# Side-chain replacements in a nanobody against a type III secretion chaperone

The target was a type III secretion system chaperone from Comamonadaceae.

Target sequence: MNAVASSQPYSPQQVLAQAFDLEPALLFSETGQGQIQLDGALLHLQLYQENANVLLLMADLGQLPANDRRVIYQQMLVANSGWSALAGGALCTNESGERALLRLRLDLNTLDSEKLTHWLTAFVTAAEHWAAQLGAASPVHDQHAGAITASPQSVAFLHPIHLA

Starting nanobody, numbered sequentially along the chain: QVQLVESGGSLVQPGGSLRLSCAASGRTSSLNTMGWFRQAPGKEREFVAAIRLLGGTTNYADSAKGRFTLSRDNTKNTVYLQMNSLKPDDTAVYYCAAARSLRLTLREESVAYWGQGTQVTVSS

Here is the predicted structure of the unmutated complex.
């Protein structure tokens, strides 16, 4: 019995559209790029289906507070040492270090519709959690599919875990 | 195959409080979001609040913000709507809703399961 590999055909576009209440035909550009505005995060998607069958997810968690960024980066590094807190993804920043990102790569060949939905839920939950924990300010949201009320303002500095 | 059972609706005076419960049973593993809608006499049913079952993130309609709190009990598959500072305008039938969508701004069209409703009346 092979419970790990599922090669049953399914439509990642339809799973994503259902999860985010969108039309499947409008989710991805011809080059496989998509965007979904969530509460407190802008989710970027890149779908490759020909040879790789991979879904890349990147949540833009927002702008980090300007002060105490060294402590914030340490908190992000510590978070990356955990196995479950990031839904199997990685916390990082953009090139300038001013925005927090959560990234995840999914091999669609190893999933089915139920497993993909599970990973999407875990990823969105992690993105919302870490946007709040890091005090990141949400991007401006306007005229987007699923545009949502901005998350609560958070400027709280998160204290690093104390070590003995 | 999900059943939603509401309870807690009652008659209260203005300024009072109520706590509504919605227990989900059956094949609940497909649900991502639960919440509440309400329908006052002569009005369309309107969104009140929603919570994502994994992680507990919430969203509230403007009319509910600051007065209502939505929470959940993972061990009982139950969500609660604590309603404080109730006003006559809050009089309505309150419906529990569950959806497969991850969005916290639920639309009626995205609701997969509805409860039967529980009456809340705010009157002197």
């Amino acid at each position: 019995m092979n419970a790990v590999a599922s090669s049953q055909p399914y439509s990642p576009q339809q799973v994503l559209a259902q999860a985010f209440d969108l039309e499947p035909a409008l989710l991805f550009s011809e080059t496989g790029q998509g965007q979904i505005q969530l509460d407190g995060a802008l989710l970027h998607l890149q779908l490759y289906q020909e040879n790789a069958n991979v879904l890349l997810l990147m949540a833009d968690l927002g702008q980090l507070p300007a002060n105490d960024r060294r402590v914030i980066y340490q908190q992000m590094l510590v978070a990356n040492s955990g196995w479950s807190a990031l839904a199997g993804g990685a916390l990082c920043t953009n090139e300038s270090g001013e925005r927090a990102l959560l990234r995840l790569r999914l091999d669609l060949n190893t999933l089915d519709s139920e497993k993909l939905t599970h990973w999407l839920t875990a990823f969105v939950t992690a993105a919302e959690h870490w946007a709040a924990q890091l005090g990141a300010a949400s991007p401006v949201h306007d005229q987007h599919a699923g545009a949502i009320t901005a998350s609560p303002q958070s400027v709280a500095f998160l204290h690093p875990i104390h070590l003995a | 195959q999900v059943q939603l059972v509401e309870s807690g609706g009652s008659l209260v005076q203005p300024g009072g409080s109520l706590r509504l419960s919605c227990a989900a049973s059956g094949r609940t593993s497909s649900l991502n979001t639960m919440g509440w809608f309400r329908q006052a006499p002569g009005k369309e049913r309107e969104f009140v609040a929603a919570i994502r079952l994994l992680g507990g993130t919430t969203n509230y309609a403007d009319s509910a913000k600051g007065r209502f709190t939505l929470s959940r009990d993972n061990t009982k598959n139950t969500v609660y709507l604590q309603m404080n500072s109730l006003k006559p305008d809050d009089t309505a039938v309150y419906y529990c809703a569950a959806a497969r969508s991850l969005r916290l701004t639920l639309r009626e069209e995205s609701v997969a399961y509805w409860g039967q409703g529980t009456q809340v009346t705010v009157s002197s």

Binding was never measured, and every structure and outcome described here was a computed prediction.

Design 1. With Ser101→Pro and Ser110→Thr on the binder, predicted affinity fell far below that of the starting design. Both serines lay in CDR3, where Ser101 had hydrogen-bonded to the backbone of target Ala19 and Ser110 to target Asp21. The variant could not be placed reliably on the target. Proline lacks a hydroxyl and constrains the backbone, which may have hurt, but its effect was not separated from that of Thr110.

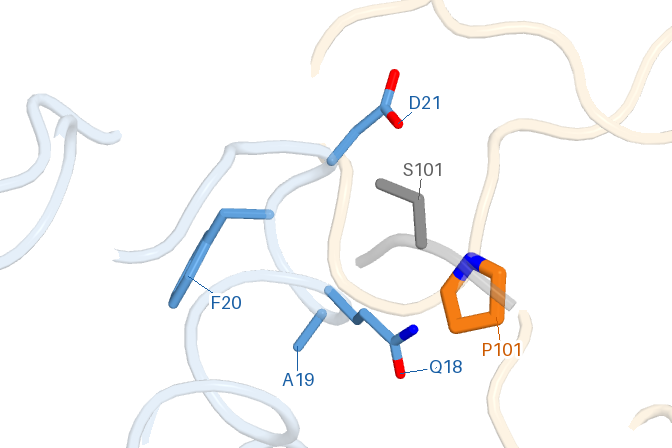
Ser101→Pro beside target Ala19 and Asp21, with the old side chain gray, the new one orange and target residues blue. Throughout, dashed lines are the polar contacts of just the one model drawn; only those that persist from model to model count as bonds in the text.

Design 2. According to the prediction, the CDR3 variant Ser101→Asn, Leu102→Phe and Thr105→Asn bound far worse than the starting design. Binder Leu102 had made a backbone-to-backbone hydrogen bond with target Ala19 and nestled among Ala19, Phe20, Leu120 and Thr121, while binder Thr105 had no lasting contact. No dependable complex emerged. A rigid aromatic ring may have fitted that largely nonpolar patch poorly, though the hydroxyl at binder position 101 was also gone.

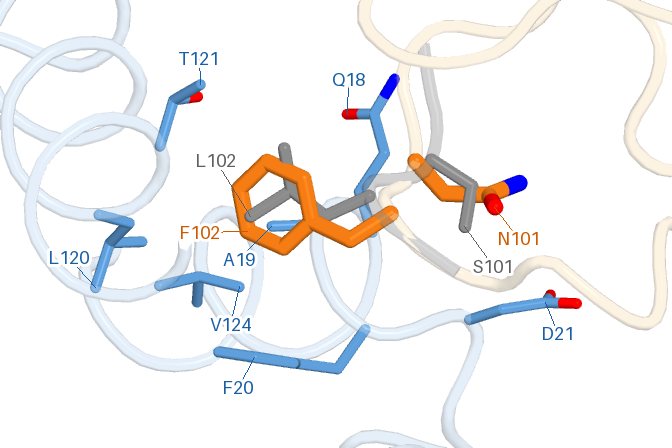
Leu102→Phe and Ser101→Asn with target Ala19, Phe20, Leu120 and Thr121.

Design 3. Next came Arg103→Ser and Ser110→Thr in CDR3, which tended to worsen modelled binding relative to the start. Binder Arg103 had rested against target Phe20 and hydrogen-bonded to the backbones of Phe20 and Gln37. Serine was probably too short to span that gap, but the variant's placement was too uncertain to confirm this.

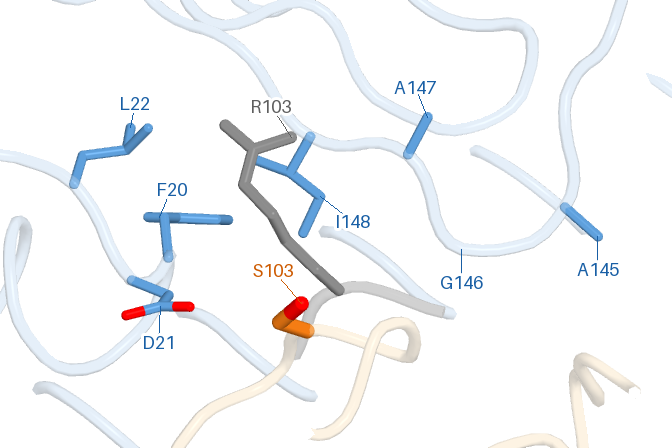
Arg103→Ser near target Phe20, Asp21 and Leu22.

Design 4. For the binder carrying Ser101→Arg and Arg103→Leu, computed affinity was greatly decreased relative to the start. The pair removed the CDR3 side chains that had hydrogen-bonded to the target backbone at Ala19, Phe20 and Gln37. Moving the arginine along the loop apparently did not compensate, and the new contacts could not be established.

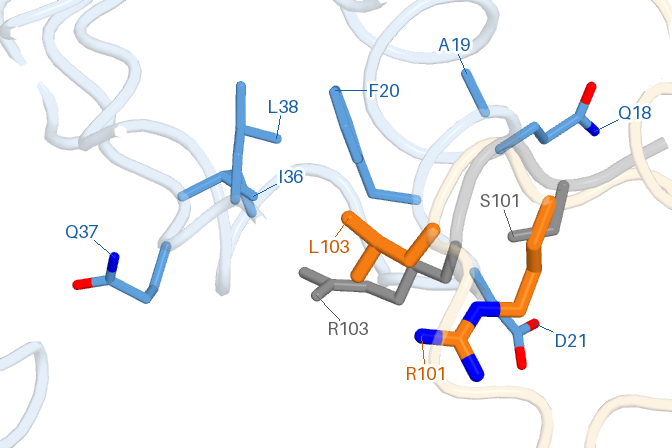
Arg103→Leu and Ser101→Arg with target Ala19, Phe20 and Gln37.

Design 5. The Asn32→Thr and Ser101→Thr variant was predicted to bind far better than the start, and it became the best design so far. In CDR1, Thr32 only grazed target Thr117 and Thr121, whereas Asn32 had hydrogen-bonded to Thr121. In CDR3, Thr101 kept the bond to the backbone of target Ala19, and it also leaned against target Asp21 and hydrogen-bonded to it. Binder Arg52 gained contact with target Thr121. Threonine retains serine's hydroxyl and adds a methyl group, a plausible source of a closer fit, although neither replacement was tested alone. Both were carried forward.

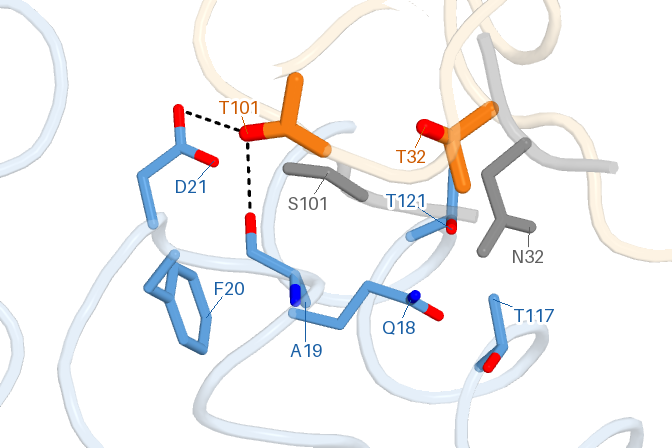
Ser101→Thr and Asn32→Thr with target Ala19, Asp21, Thr117 and Thr121.

Design 6. Leu54→Glu, Thr101→Ile and Arg103→Lys together sharply worsened predicted binding relative to design 5. Leu54 in CDR2 had lain against target Thr121 and Ala122, with its backbone hydrogen-bonded to Thr125. No reliable arrangement was found for the variant. Possible costs included a charge on that uncharged helical surface, the loss of the binder's Thr101 hydroxyl, and lysine's more limited hydrogen bonding compared with arginine.

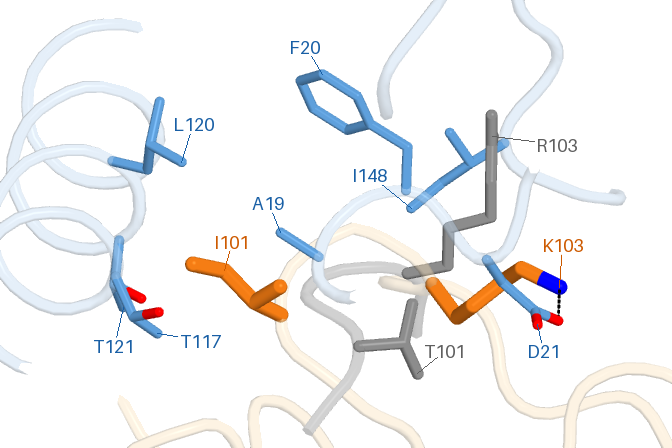
Arg103→Lys and Thr101→Ile near target Ala19, Phe20 and Asp21.

Design 7. With Thr101→Asn, Leu102→Phe and Leu104→Ile in CDR3, expected affinity dropped far below that of the best design so far. Binder Leu104 had hydrogen-bonded to target Asp39 through its backbone, which isoleucine could in principle also do, but the new complex was too uncertain to read. Asn101 and Phe102 had also appeared together in design 2, casting suspicion on that pair without distinguishing between them.

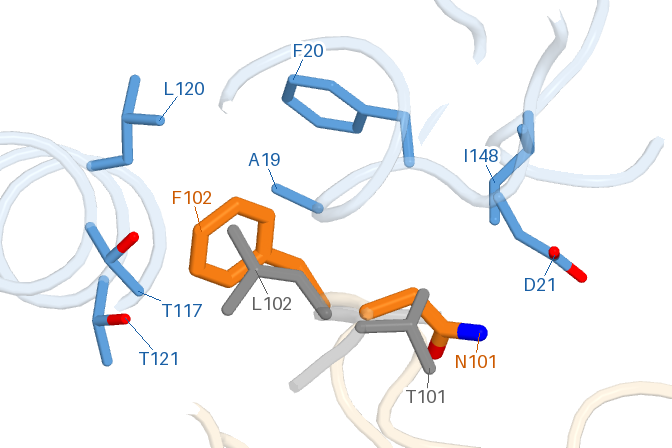
Leu102→Phe and Thr101→Asn with target Ala19, Phe20, Asp21 and Leu120.

Design 8. In the prediction, the Thr57→Ile and Arg100→Val variant bound worse than the best design so far. Thr57 in CDR2 had hydrogen-bonded to target Glu128, whereas Ile57 merely lay against it. In CDR3, Val100 touched target Gln18 as the arginine had. Putting a hydrocarbon in place of a carboxylate's polar partner was a likely cost, though the valine may have contributed.

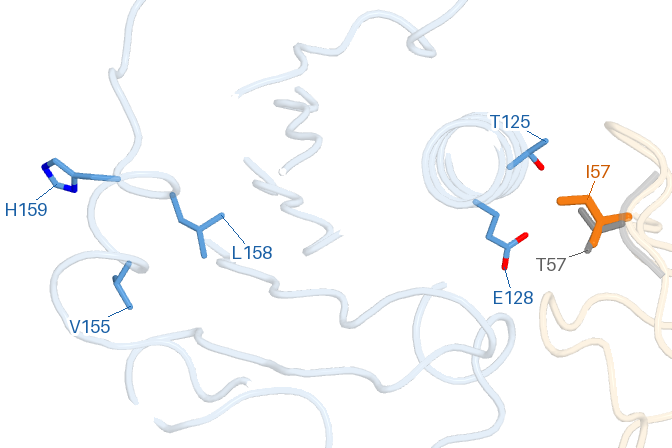
Thr57→Ile beside target Thr125 and Glu128.

Design 9. The combination of Thr57→Gln, Asn59→Tyr and Thr101→Arg greatly weakened modelled binding compared with design 5. In CDR2, Thr57 had bonded to target Glu128, and Asn59 had no consistent partner. The variant had no trustworthy placement. As in design 4, a long arginine may have been unsuited to binder position 101, where a small hydroxyl had met the target backbone.

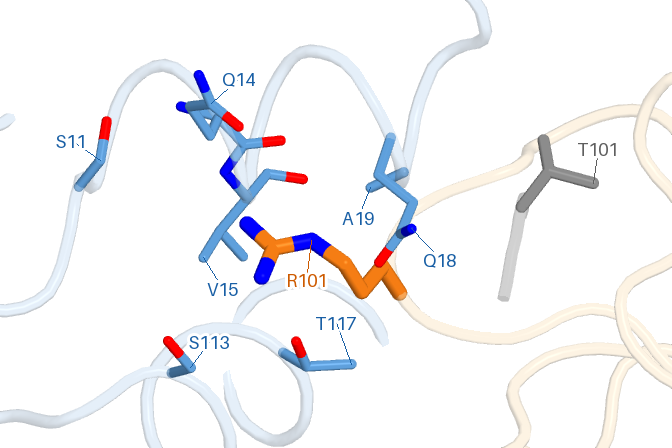
Thr101→Arg, with the variant laid onto the earlier design's pose, near target Gln18, Ala19 and Thr117.

Design 10. With Ser29→Gly, Thr57→Arg and Leu102→Ile on the binder, predicted affinity increased over design 5, making this the best design so far. Arg57 lay along target Glu128 and formed a salt bridge in place of threonine's hydrogen bond. Ile102 kept the backbone bond to target Ala19 and contact with Phe20, Thr121 and Val124, but no longer pressed against Ala19 or Leu120. Gly29 in CDR1 lost serine's hydrogen bond to target Glu114 and only brushed that residue. The new charge pair offered the likeliest explanation, though it was not isolated. All three replacements were carried forward.

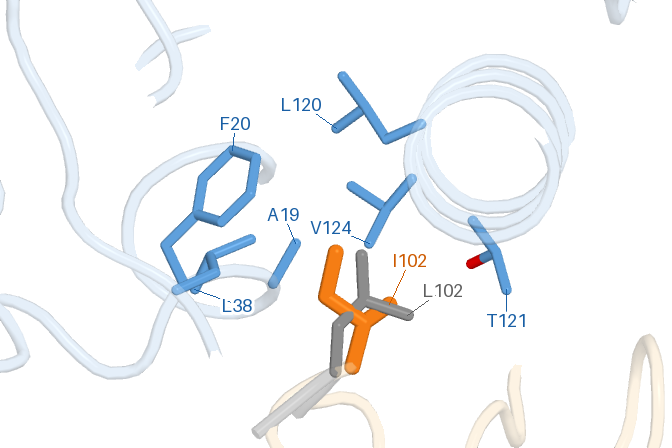
Leu102→Ile among target Ala19, Phe20, Thr121 and Val124.

Design 11. The Thr32→Ile, Arg57→His and Arg103→Asn variant was computed to bind far worse than design 10. The binder shifted on the target, and its Ile32 settled against target Thr117. His57 touched target Thr125 and Glu128 without a salt bridge, as expected of a mostly neutral side chain. Asn103 only skimmed target Ala19, Phe20 and Asp21, losing arginine's bonds to the backbone. Giving up both arginines may have loosened CDR2 and CDR3 at once.

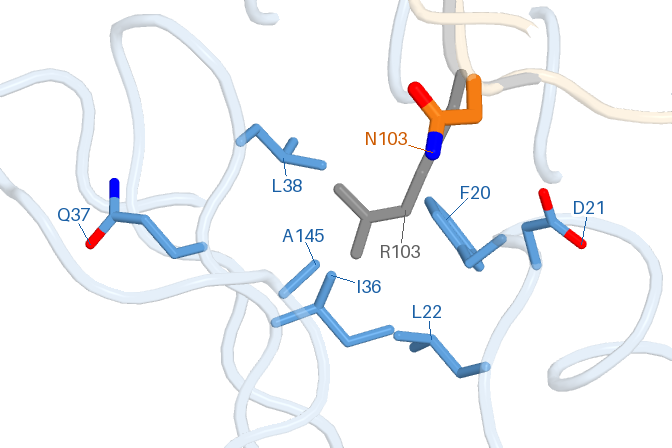
Arg103→Asn near target Phe20, Asp21 and Gln37.

Design 12. Arg100→Lys and Ile102→Met in CDR3 tended to leave predicted binding about where it was, and design 10 was retained. Lys100 preserved the contact with target Gln18. Met102 kept isoleucine's contacts and also pressed against target Ala19 and Leu120. Binder Arg103 exchanged its contacts with target Phe20 and Gln37 for a salt bridge to Asp21, while binder Thr32 met target Thr121 and binder Thr105 hydrogen-bonded to the backbone of target Ala145. These gains and losses may have balanced.

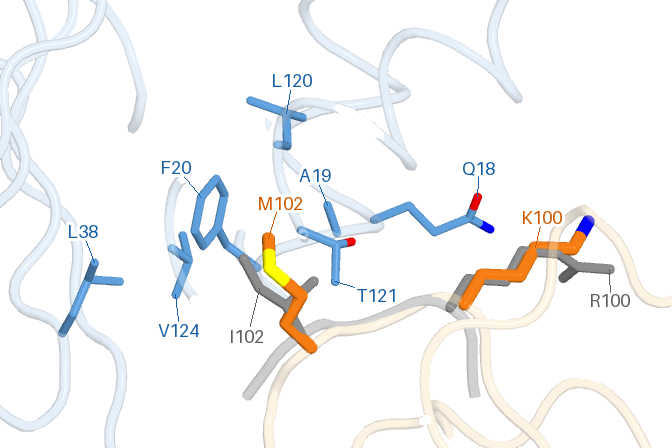
Ile102→Met and Arg100→Lys with target Gln18, Phe20, Leu120 and Val124.

Design 13. With Ser30→Lys and Arg103→Leu, computed affinity roughly matched the best design so far, and neither was adopted. In CDR1, Lys30 lay against target Glu114, replacing a hydrogen bond from the binder's backbone. Leu103 lost the bonds to the backbones of target Phe20 and Gln37 but still covered Phe20 and Asp21. This suggested that close nonpolar contact could do much of arginine's job here, unless Lys30 was masking a loss.

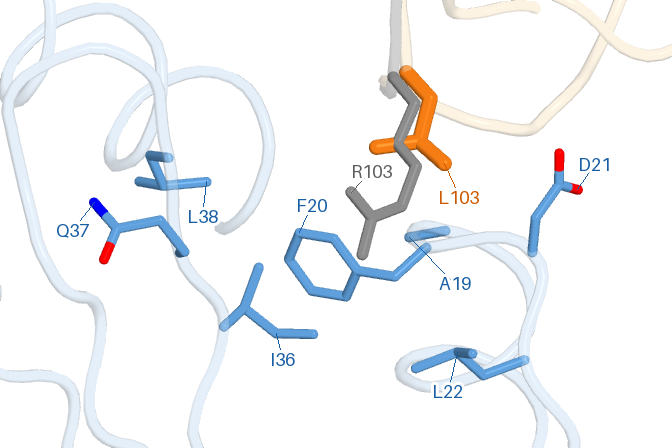
Arg103→Leu beside target Phe20, Asp21 and Gln37.

Design 14. According to the prediction, the CDR3 variant Ile102→Val, Arg103→Lys and Leu104→Asp bound far worse than the best design so far. The smaller Val102 no longer reached target Val124, and Lys103 stayed against target Phe20 and Asp21 without arginine's backbone bonds. Leu104 had made glancing contact with target Asp39, whereas Asp104 brought a negative charge close to both Asp39 and Glu128. Repulsion probably added to the other losses, outweighing a hydrogen bond regained between binder Thr101 and target Asp21.

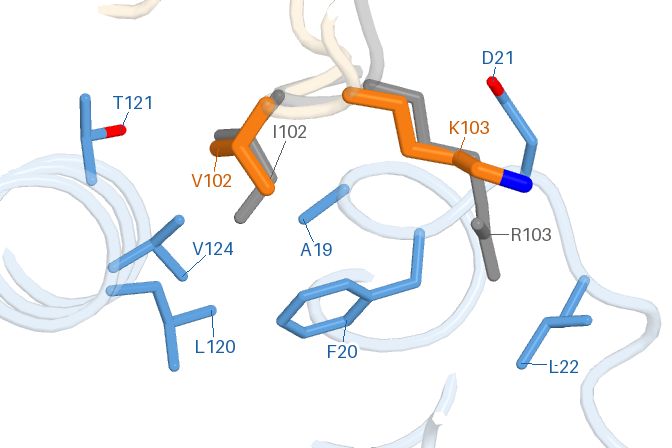
Ile102→Val and Arg103→Lys with target Phe20, Asp21, Thr121 and Val124.

Design 15. Next were Thr101→Phe and Arg103→Ser, which tended to worsen modelled binding relative to design 10. Phe101 lost the hydrogen bond to target Ala19 and lay against Phe20, Asp21 and Ile148. Ser103 traded arginine's contacts for a hydrogen bond to target Asp39 and contact with Ile148, and binder Thr105 touched and bonded to the backbone of target Gly146. The new contacts apparently did not repay those lost.

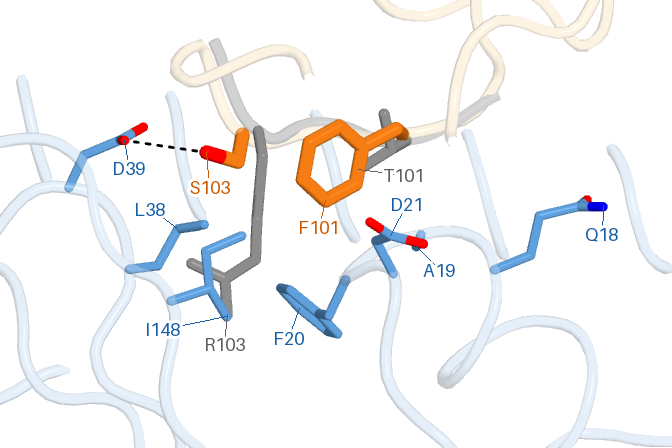
Arg103→Ser and Thr101→Phe with target Phe20, Asp21, Asp39 and Ile148.

Design 16. For Leu54→Gln, Ile102→Gln and Arg103→Trp, expected affinity was far lower than for the best design so far. The binder adopted a different pose. Gln54 lost leucine's hold on target Thr121 and Ala122, and Gln102 hydrogen-bonded to target Thr121 instead of filling the nonpolar patch. Trp103 took over much of that surface, touching target Leu38, Leu120, Thr121 and Val124 and bonding to the backbone of Ala19. Covering the patch from a neighbouring position seemed a poor substitute.

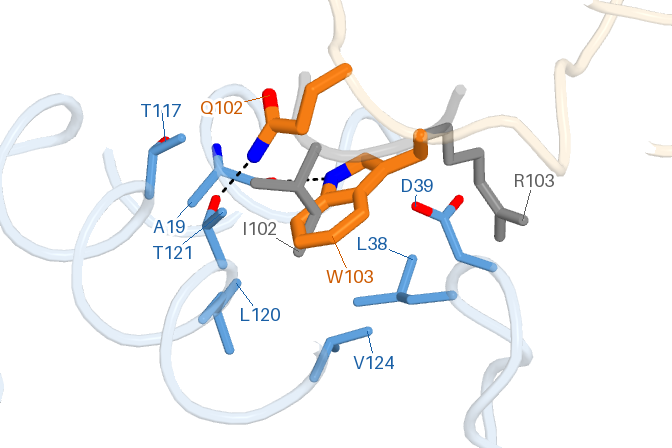
Arg103→Trp and Ile102→Gln with target Ala19, Leu38, Thr121 and Val124.

Design 17. The Thr32→Arg and Arg100→Leu variant was predicted to bind worse than the best design so far. Arg32 in CDR1 lay across target Thr117, His118 and Thr121, a helix that threonine had scarcely reached. Leu100 in CDR3 only brushed target Gln18, Ala19 and Thr117, whereas arginine had rested against Gln18. With contact gained at one site and weakened at the other, the cause remained unclear.

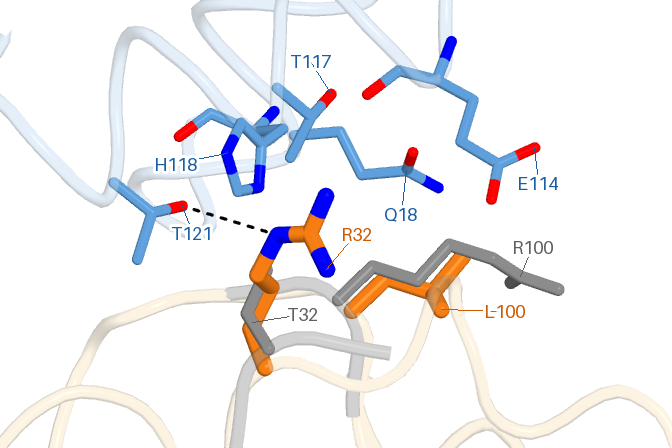
Thr32→Arg and Arg100→Leu with target Gln18, Thr117, His118 and Thr121.

Design 18. Arg57→Thr, Thr101→Val and Ile102→Leu together greatly worsened computed binding relative to design 10. Thr57 returned to a hydrogen bond with target Glu128 in place of the salt bridge, and Leu102 spread further over the nonpolar patch, reaching target Leu38 and Leu120. Val101 touched target Asp21 but lost the bond to Ala19. Binder Arg103 ceased to lie against target Phe20 and Asp21, while binder Arg52 gained a salt bridge to target Asp39. Because Thr57 and Leu102 had both served in design 5, suspicion fell partly on valine, which has threonine's shape without its hydroxyl.

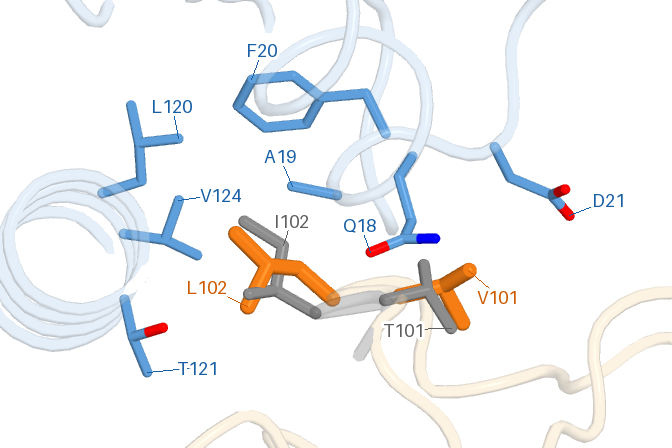
Ile102→Leu and Thr101→Val with target Ala19, Phe20, Asp21 and Leu120.

Design 10 was the best overall, with a confidently modelled interface and far better predicted binding than the start. It carried Ser29→Gly, Asn32→Thr, Thr57→Arg, Ser101→Thr and Leu102→Ile.

Final sequence: QVQLVESGGSLVQPGGSLRLSCAASGRTGSLTTMGWFRQAPGKEREFVAAIRLLGGRTNYADSAKGRFTLSRDNTKNTVYLQMNSLKPDDTAVYYCAAARTIRLTLREESVAYWGQGTQVTVSS

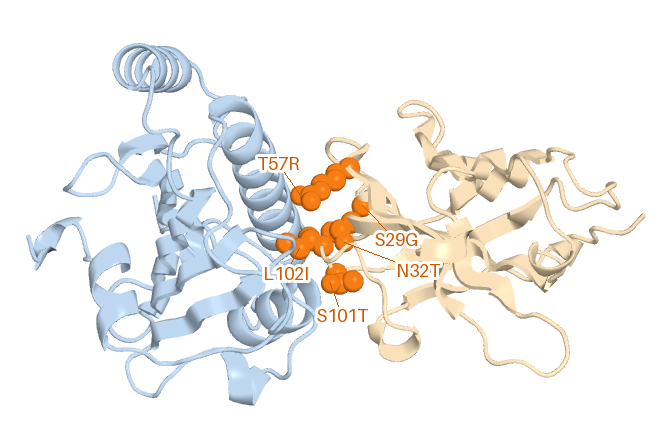
The whole final complex, with the target pale blue, the binder pale orange and side chains that differ from the start as orange spheres.

The predictions favored an interface centred on binder positions 101 to 103, running along target Ala19 to Asp21. At 101 they favored a small hydroxyl side chain bonded to the backbone of target Ala19, with threonine in the best designs. Every variant lacking that hydroxyl fared worse, although each also carried other replacements. Position 102 suited a nonpolar, nonaromatic side chain such as isoleucine, leucine or methionine, able to reach target Phe20, Thr121 and Val124. At 103, arginine supplied both surface contact and bonds to the target backbone, while leucine was tolerated in one combination.

Around that centre, the predictions favored positive charge facing the target's acidic residues: binder Arg52 and Arg57 paired with Glu128, Arg27 with Glu114, and Arg107 with Asp21, though of these positions only 57 was varied. The best design also kept Leu54 against target Thr121 and Ala122, Ser110 bonded to target Asp21, and a long basic side chain at 100 against target Gln18. The predictions disfavored combinations that placed an acid at binder position 54 or 104, put an aromatic, polar or smaller residue at 102, or left a short polar side chain, lysine or tryptophan at 103.